# Shaping a nanobody against a HEPN domain

The starting design was a nanobody (VHH) resting against helices and a loop of its target, a HEPN domain-containing protein from Bacillota. Binding was never measured: all structures and outcomes here are computed predictions.

Target sequence: MGVENLLQKSEDNFKTASWAERNNLYDAAVSRYYYSLYEKIIYISKKKGFYTKPPSGQDSHVFTINEFTNNLLSSLPPQEVAKLSPMFKLKRLRVDADYNEDRIDNKNEFNLAFKFYFNSINEVLDKLV

Starting nanobody: EVQLQASGGGLVQAGGSLRLSCAASGRTSGLYIMAWFRQAPGKEREFVTAINLESGYTSYTDSVKGRFTISRDNAKNTVYLEMNSLKPEDTAVYYCATPNPFQGFFVTRPEYYNYWGQGTQVTVSS

A model of the two together, with the target as the first chain:
């Protein structure tokens, strides 16, 4: 099915991000890790039947993340859903990774600001795949 | 606005120890990174260490690894810097700082910090 290709794209982005991280390419790693999560969110939303196409004129990422977390409140404990709220922090970090003139060129910045939140969100999402 | 109060500096002999404190007050919701920077005479402010207040993850510049330990007491909105095996090269004014809560990725760089405590002088005599 076409929706399963979206999960495959998420897995491909994860592998790419992991390679980039191991090679100290942290801007690329942040970008690819973020999209691996975002694609997984869309996949789960579609598989569970509550995906809504973002309206034009709105931030599509913010809309999609909000719809996902709101729909999960009916089936998950609030403390599990709350583990997803740093997704908005990761979206902002991805913008910096993609567009800031400064490069993320050390592991400490990556680990301090990004990796914990990625792992926490990915753990929740993997339970729902 | 968040306000930061750094304390605990002083004069110490090489090989000695000091403990710095940084207390946060005011609008402390959303704080996620607290960092220590230092500035030696004639040099730029440099990163020493930081802690993620949510995860507990810590980062250290190479020259202080194994000698300095950052820790947190989230109930008191305070971070501590335990400095052991001090060297004359550690002589500097030490500043604690926090980035804007919605700022991005560059948490080891002073230009991304909006809130700074007053400095506390650490002097290590040989």

Numbering is sequential along each chain, not by an antibody scheme, and residues belong to the binder unless marked as the target's. CDR1 and CDR2 met the helical face bearing target L112, F116 and Y117. CDR3 set F105 into a hydrophobic pocket and ran past the acidic target residues D102, D105 and E109.

## The helical face and its surroundings

The first mutant combined A50->M, Y57->G and R109->H. In CDR2, A50 had grazed target L112, and Y57 had lain against target N111 and L112, hydrogen bonding to the former. In CDR3, R109 had formed salt bridges with target D105 and E109. The modelled interaction got far weaker than at the start, and the binder could not be placed reliably. Losing both an aromatic ring and a positive charge may have contributed.

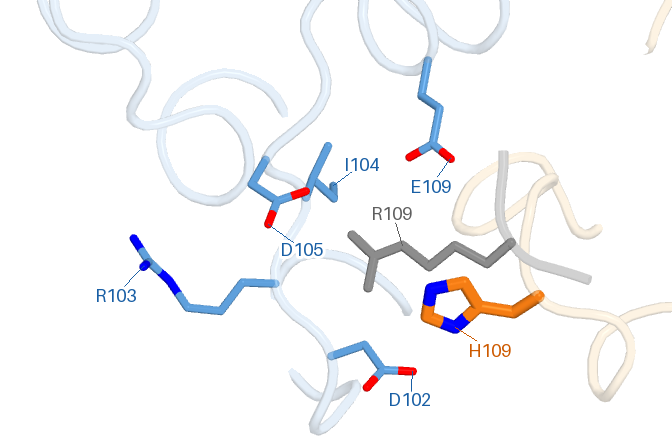
R109->H near target D102, D105 and E109, with the old side chain gray, the new one orange and target residues blue. Here and below, any dashes link polar atoms that lie close in one sampled model; the text counts only contacts that most of the models share.

The single replacement I33->P changed a CDR1 side chain that had leaned on target L112. Predicted affinity decreased sharply, leaving no dependable pose. Proline lacks isoleucine's reach and restricts the backbone, so it probably disturbed the hydrophobic contact, the loop's shape or both.

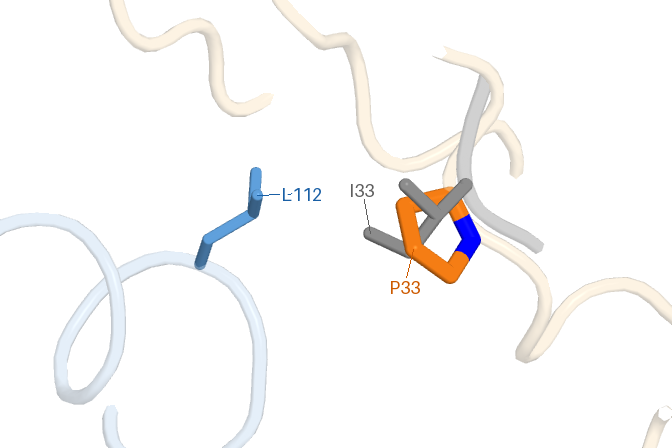
I33->P beside target L112.

Next came N52->R, Y57->K and F102->Y. N52 in CDR2 had hydrogen bonded to target Y117 and the backbone of target L112, Y57 had met target N111, and F102 in CDR3 had rested on target R92. The set was computed to be highly unfavorable, and its placement was uncertain. Long cationic side chains may fit poorly against this largely uncharged patch.

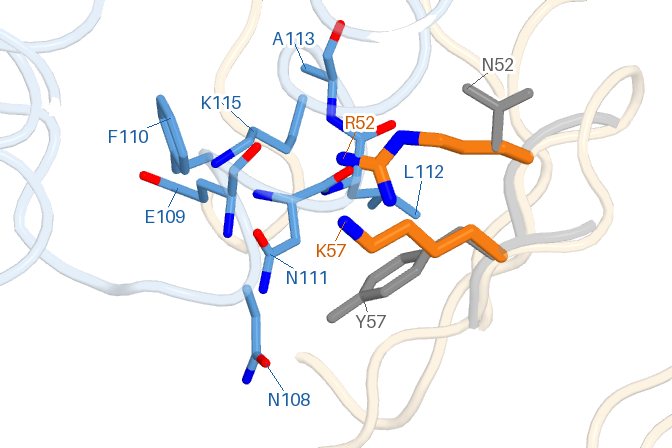
Y57->K and N52->R near target N111 and L112, with the mutant laid onto the earlier design's pose.

Y32->W, N52->D and F102->L altered the same contacts of N52 and F102, along with a CDR1 tyrosine that had brushed target K89 and Y117. The modelled interaction became much weaker, with no trustworthy arrangement. Unlike asparagine, aspartate cannot donate a hydrogen bond to a backbone carbonyl, which is one possible cause.

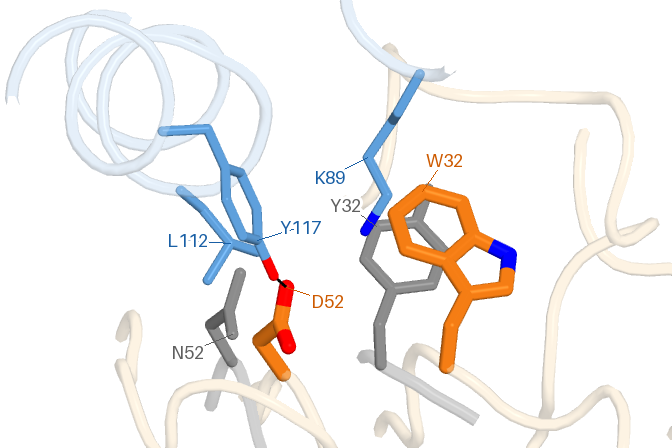
N52->D and Y32->W with target K89, L112 and Y117.

## The hydrophobic pocket and the acidic patch

F105->L replaced the CDR3 ring that had sat among target V30, L93, I104, F110, A113 and F114. Predicted affinity increased, and this became the best design so far. Leucine kept target L93 and I104 and met target D96 and A97, while T108 gained a backbone hydrogen bond to target E109. The smaller hydrophobic side chain may have let the loop settle more comfortably, despite filling less of the pocket.

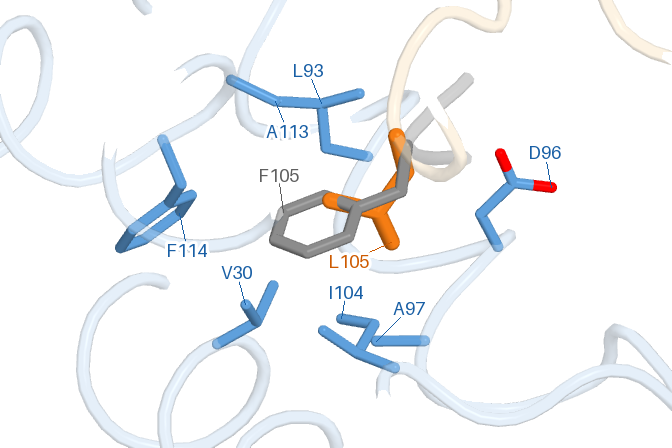
F105->L among target V30, L93, A97, I104 and F114.

On that background, Y57->F, F106->L and R109->Y were made together. Y57 had hydrogen bonded to target N111, F106 had covered target D96 and the target loop from N100 to I104, and R109 had paired with target D105 and E109. The result was computed to be strongly unfavorable and gave no reliable pose. Removing a cation from such acidic surroundings was a plausible cost.

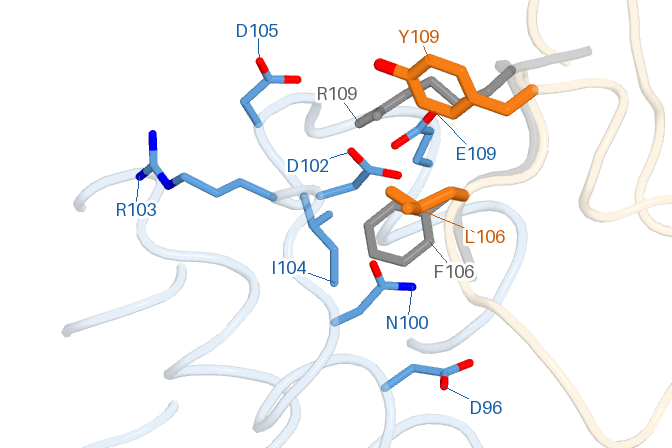
F106->L and R109->Y near target D96, D102, D105 and E109.

Another mutant carried E54->D, P101->E and F106->R. E54 in CDR2 had hydrogen bonded to target Y117; in CDR3, P101 had skimmed target K89 and F106 had lain over target D96 and D102. The modelled interaction got stronger, and all three joined L105 in the best design so far.

R106 formed salt bridges with target D27 and D96 and a hydrogen bond to the backbone of target D102. D54 kept the bond to target Y117 and also touched target F116, while E101 only just reached target R92. Matching a cation to the acidic patch was the likeliest benefit, though it was not tested alone.

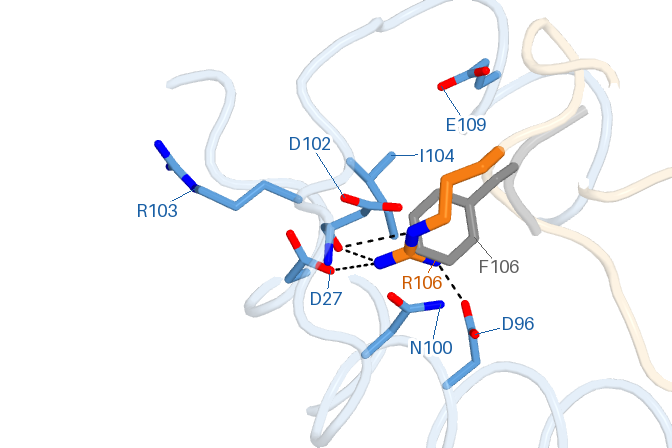
F106->R with target D27, D96, N100 and D102.

D54->E, Y57->F and R106->Y then changed the partners of target Y117, of target N108 and N111, and of target D27 and D96, respectively. Predicted affinity decreased. E54 still bonded to target Y117, but F57 made no hydrogen bonds, and Y106 lay along the target loop, bonding to the backbone of target D96. That neutral contact may have been a poor substitute for salt bridges.

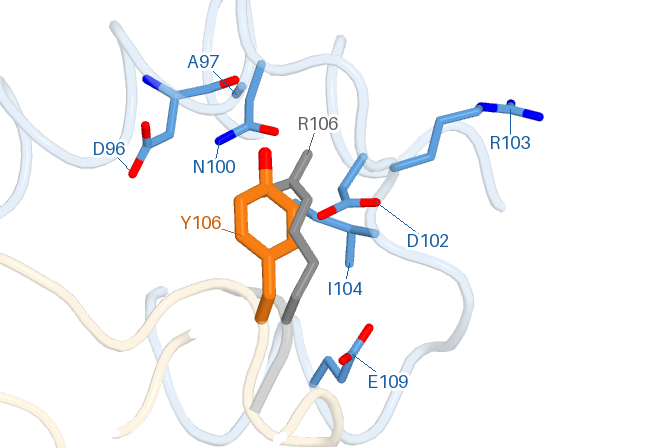
R106->Y beside target D96, N100, D102 and I104.

The replacements I33->R, L105->F and R106->N followed. I33 had touched target L112 and A113, L105 had met target L93 and I104, and R106 had bridged target D27 and D96. This mutant was computed to be very unfavorable. F105 refilled the pocket, but R33 and N106 made only glancing contacts, and V107 and T108 lost their hydrogen bonds to target E109. Pocket filling apparently could not offset the losses around it.

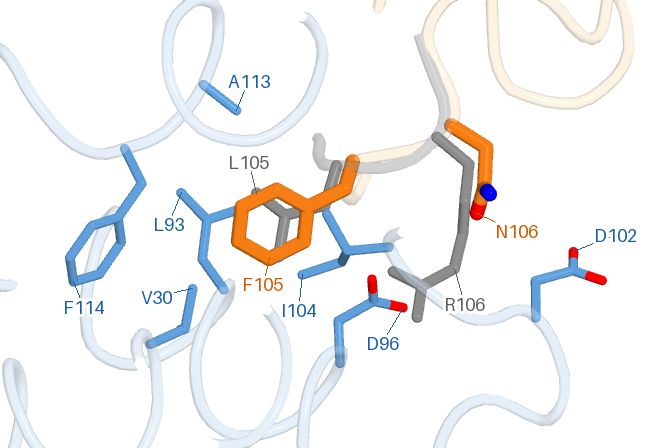
L105->F and R106->N near target V30, L93, D96 and D102.

## Polar contacts across CDR2 and CDR3

N52->L, Y57->I and R106->L put aliphatic side chains where the old ones had bonded to target L112 and Y117, target N108 and N111, and target D27 and D96. Against the best design so far, predicted affinity decreased greatly, and no pose was convincing. None of the new side chains can form hydrogen bonds or salt bridges, which probably mattered.

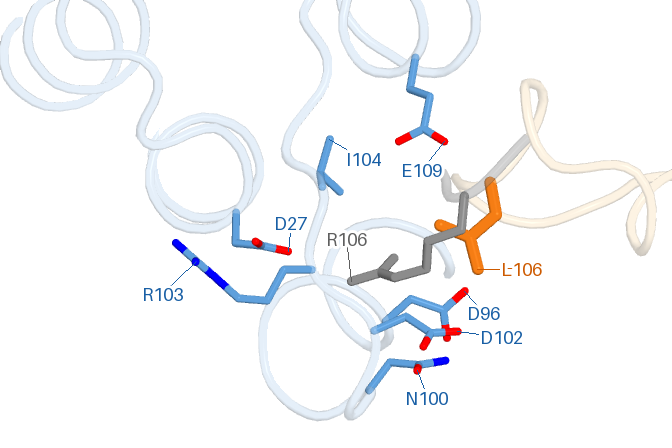
R106->L with target D27, D96 and D102.

The same positions, with the same original partners, received N52->I, Y57->Q and R106->P. Here the modelled interaction got far weaker. The binder shifted: I52 lay against target F116 and Y117, Q57 bonded to target N119 and the backbone of target F116, and P106 scarcely reached target E109. The shift suggested that the old polar contacts had helped hold the binder in register.

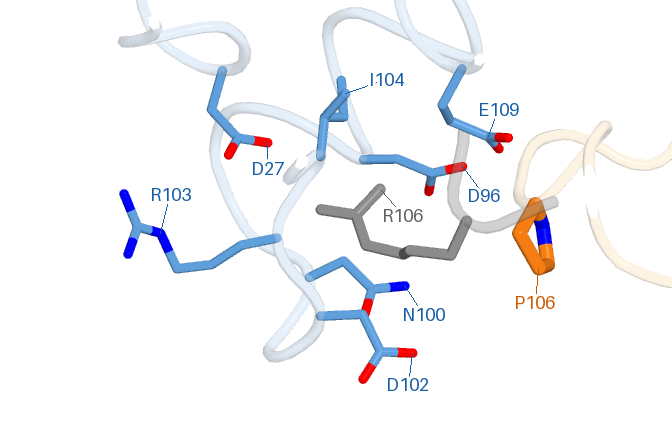
R106->P near target D27, D96, D102 and E109.

D54->G, R109->Y and Y112->F came next. D54 had bonded to target Y117, R109 had by now paired with target D102, and Y112 in CDR3 had hydrogen bonded to target N100 and D102. The combination was computed to be highly unfavorable, with no secure placement. Each replacement removed a bonding group, so the cost may have been shared.

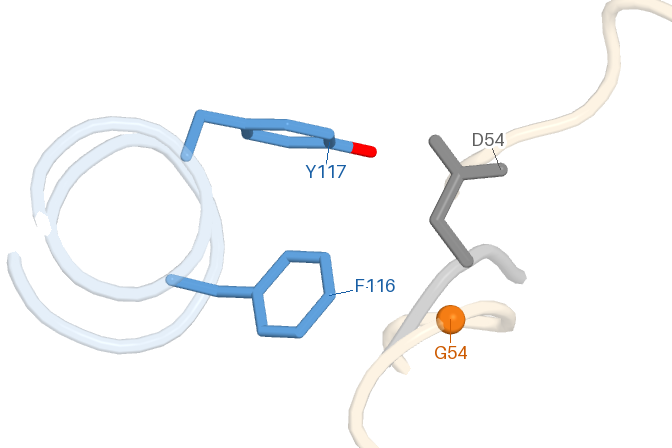
D54->G beside target F116 and Y117.

I33->F, R106->K and V107->K formed another mutant. I33 had contacted target L112 and A113, R106 had held target D27 and D96, and V107 had rested against target E109 and L112. A large decrease in predicted affinity followed. F33 and K107 both touched target L112, but K106 turned to target E109 and the backbone of target R103, making no salt bridges. Arginine's reach and forked tip may matter beyond its charge, although the other replacements clouded the comparison.

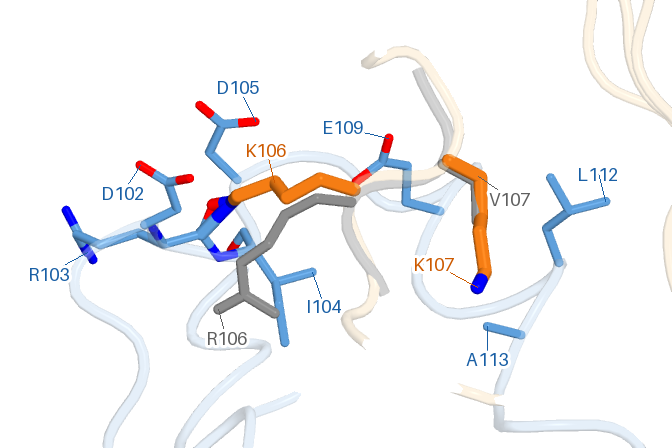
R106->K and V107->K with target R103, E109 and L112.

## The rim and the pocket

I51->V and S59->R in CDR2 were combined with L105->F. I51 had grazed target L112, S59 had touched target N108, and L105 had met target L93 and I104. Predicted affinity was essentially unchanged, and the mutant was not carried forward. R59 gained a salt bridge with target E109 and F105 reached target V30 and F114, while T108 lost its bonds to target E109. Gains and losses may have cancelled.

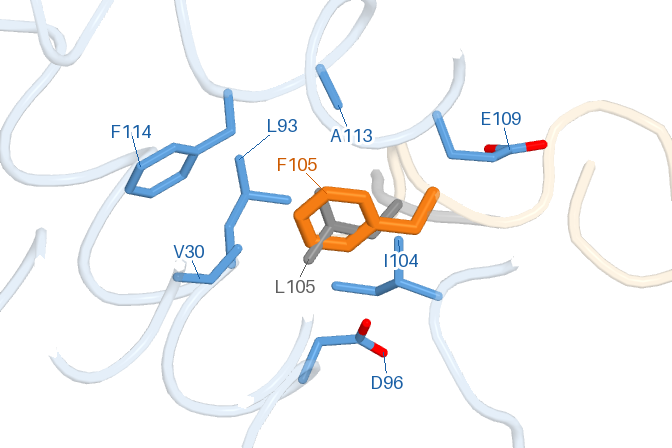
L105->F among target V30, L93, I104 and F114.

Y32->T, D54->V and Y57->R changed residues along the helical face. Y32 had lain against target K89 and Y117, D54 had bonded to target Y117, and Y57 to target N108 and N111. The modelled interaction became much weaker, and the pose was unresolved. Stripping support from target Y117 at both positions 32 and 54 could have been responsible.

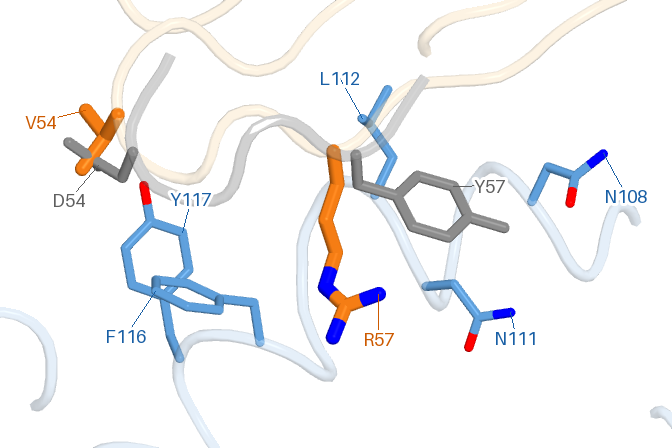
Y57->R and D54->V near target N108, N111, F116 and Y117.

Y32->F, Y57->L and F102->S revisited those two tyrosines and their contacts, together with the ring resting on target R92. The set was computed to be favorable and became the best design so far. F32 kept target K89 and Y117, whereas L57 and S102 made only light contact. Elsewhere, E101 gained a backbone hydrogen bond to target R92, N52 settled against target L112, and L105 reached target A97. Less bulk may have allowed closer seating, but the contacts did not clearly explain the gain.

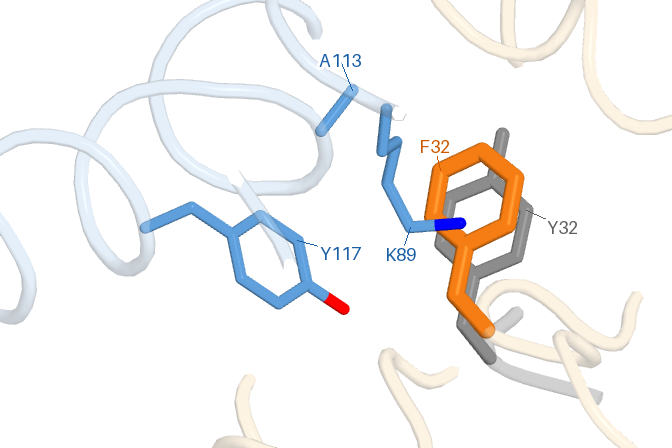
Y32->F with target K89, A113 and Y117.

D54->I, G104->L and L105->V were made on that design. D54 had bonded to target Y117, G104 in CDR3 had brushed target A113, and L105 had nestled against target L93, A97 and I104. Predicted affinity decreased steeply, and no reliable complex emerged. A lost hydrogen bond, crowding at the former glycine and valine's shorter reach were all possible causes.

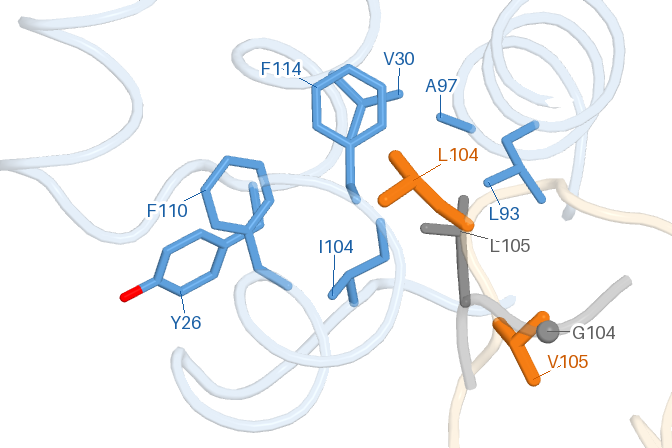
L105->V and G104->L near target V30, L93 and I104, with the mutant laid onto the earlier design's pose.

## The whole interface

The overall best design carried Y32->F, E54->D, Y57->L, P101->E, F102->S, F105->L and F106->R. Its modelled interaction was far stronger than the starting design's, and its interface was predicted with confidence.

Final nanobody: EVQLQASGGGLVQAGGSLRLSCAASGRTSGLFIMAWFRQAPGKEREFVTAINLDSGLTSYTDSVKGRFTISRDNAKNTVYLEMNSLKPEDTAVYYCATPNESQGLRVTRPEYYNYWGQGTQVTVSS

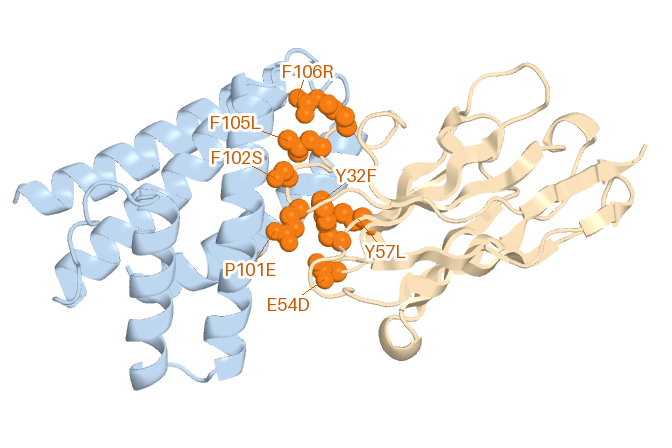
The final complex, with the target pale blue, the binder pale orange and side chains that differ from the start as orange spheres.

In CDR3, the predictions favored a hydrophobic side chain at 105, where leucine beat phenylalanine in a direct comparison, and arginine at 106, facing target D27 and D96. The favored designs kept V107 and T108 beside target E109, and R109 and Y112 at the acidic loop. On the helical face, they kept I33 against target L112, an aromatic ring at 32, and N52 and an acidic residue at 54 bonded to target Y117. Positions 57 and 102 did not need their rings.

The predictions argued directly against proline at 33. With less certainty, because the replacements came in groups, they also argued against replacing N52, R106 or R109, or making position 54 nonpolar.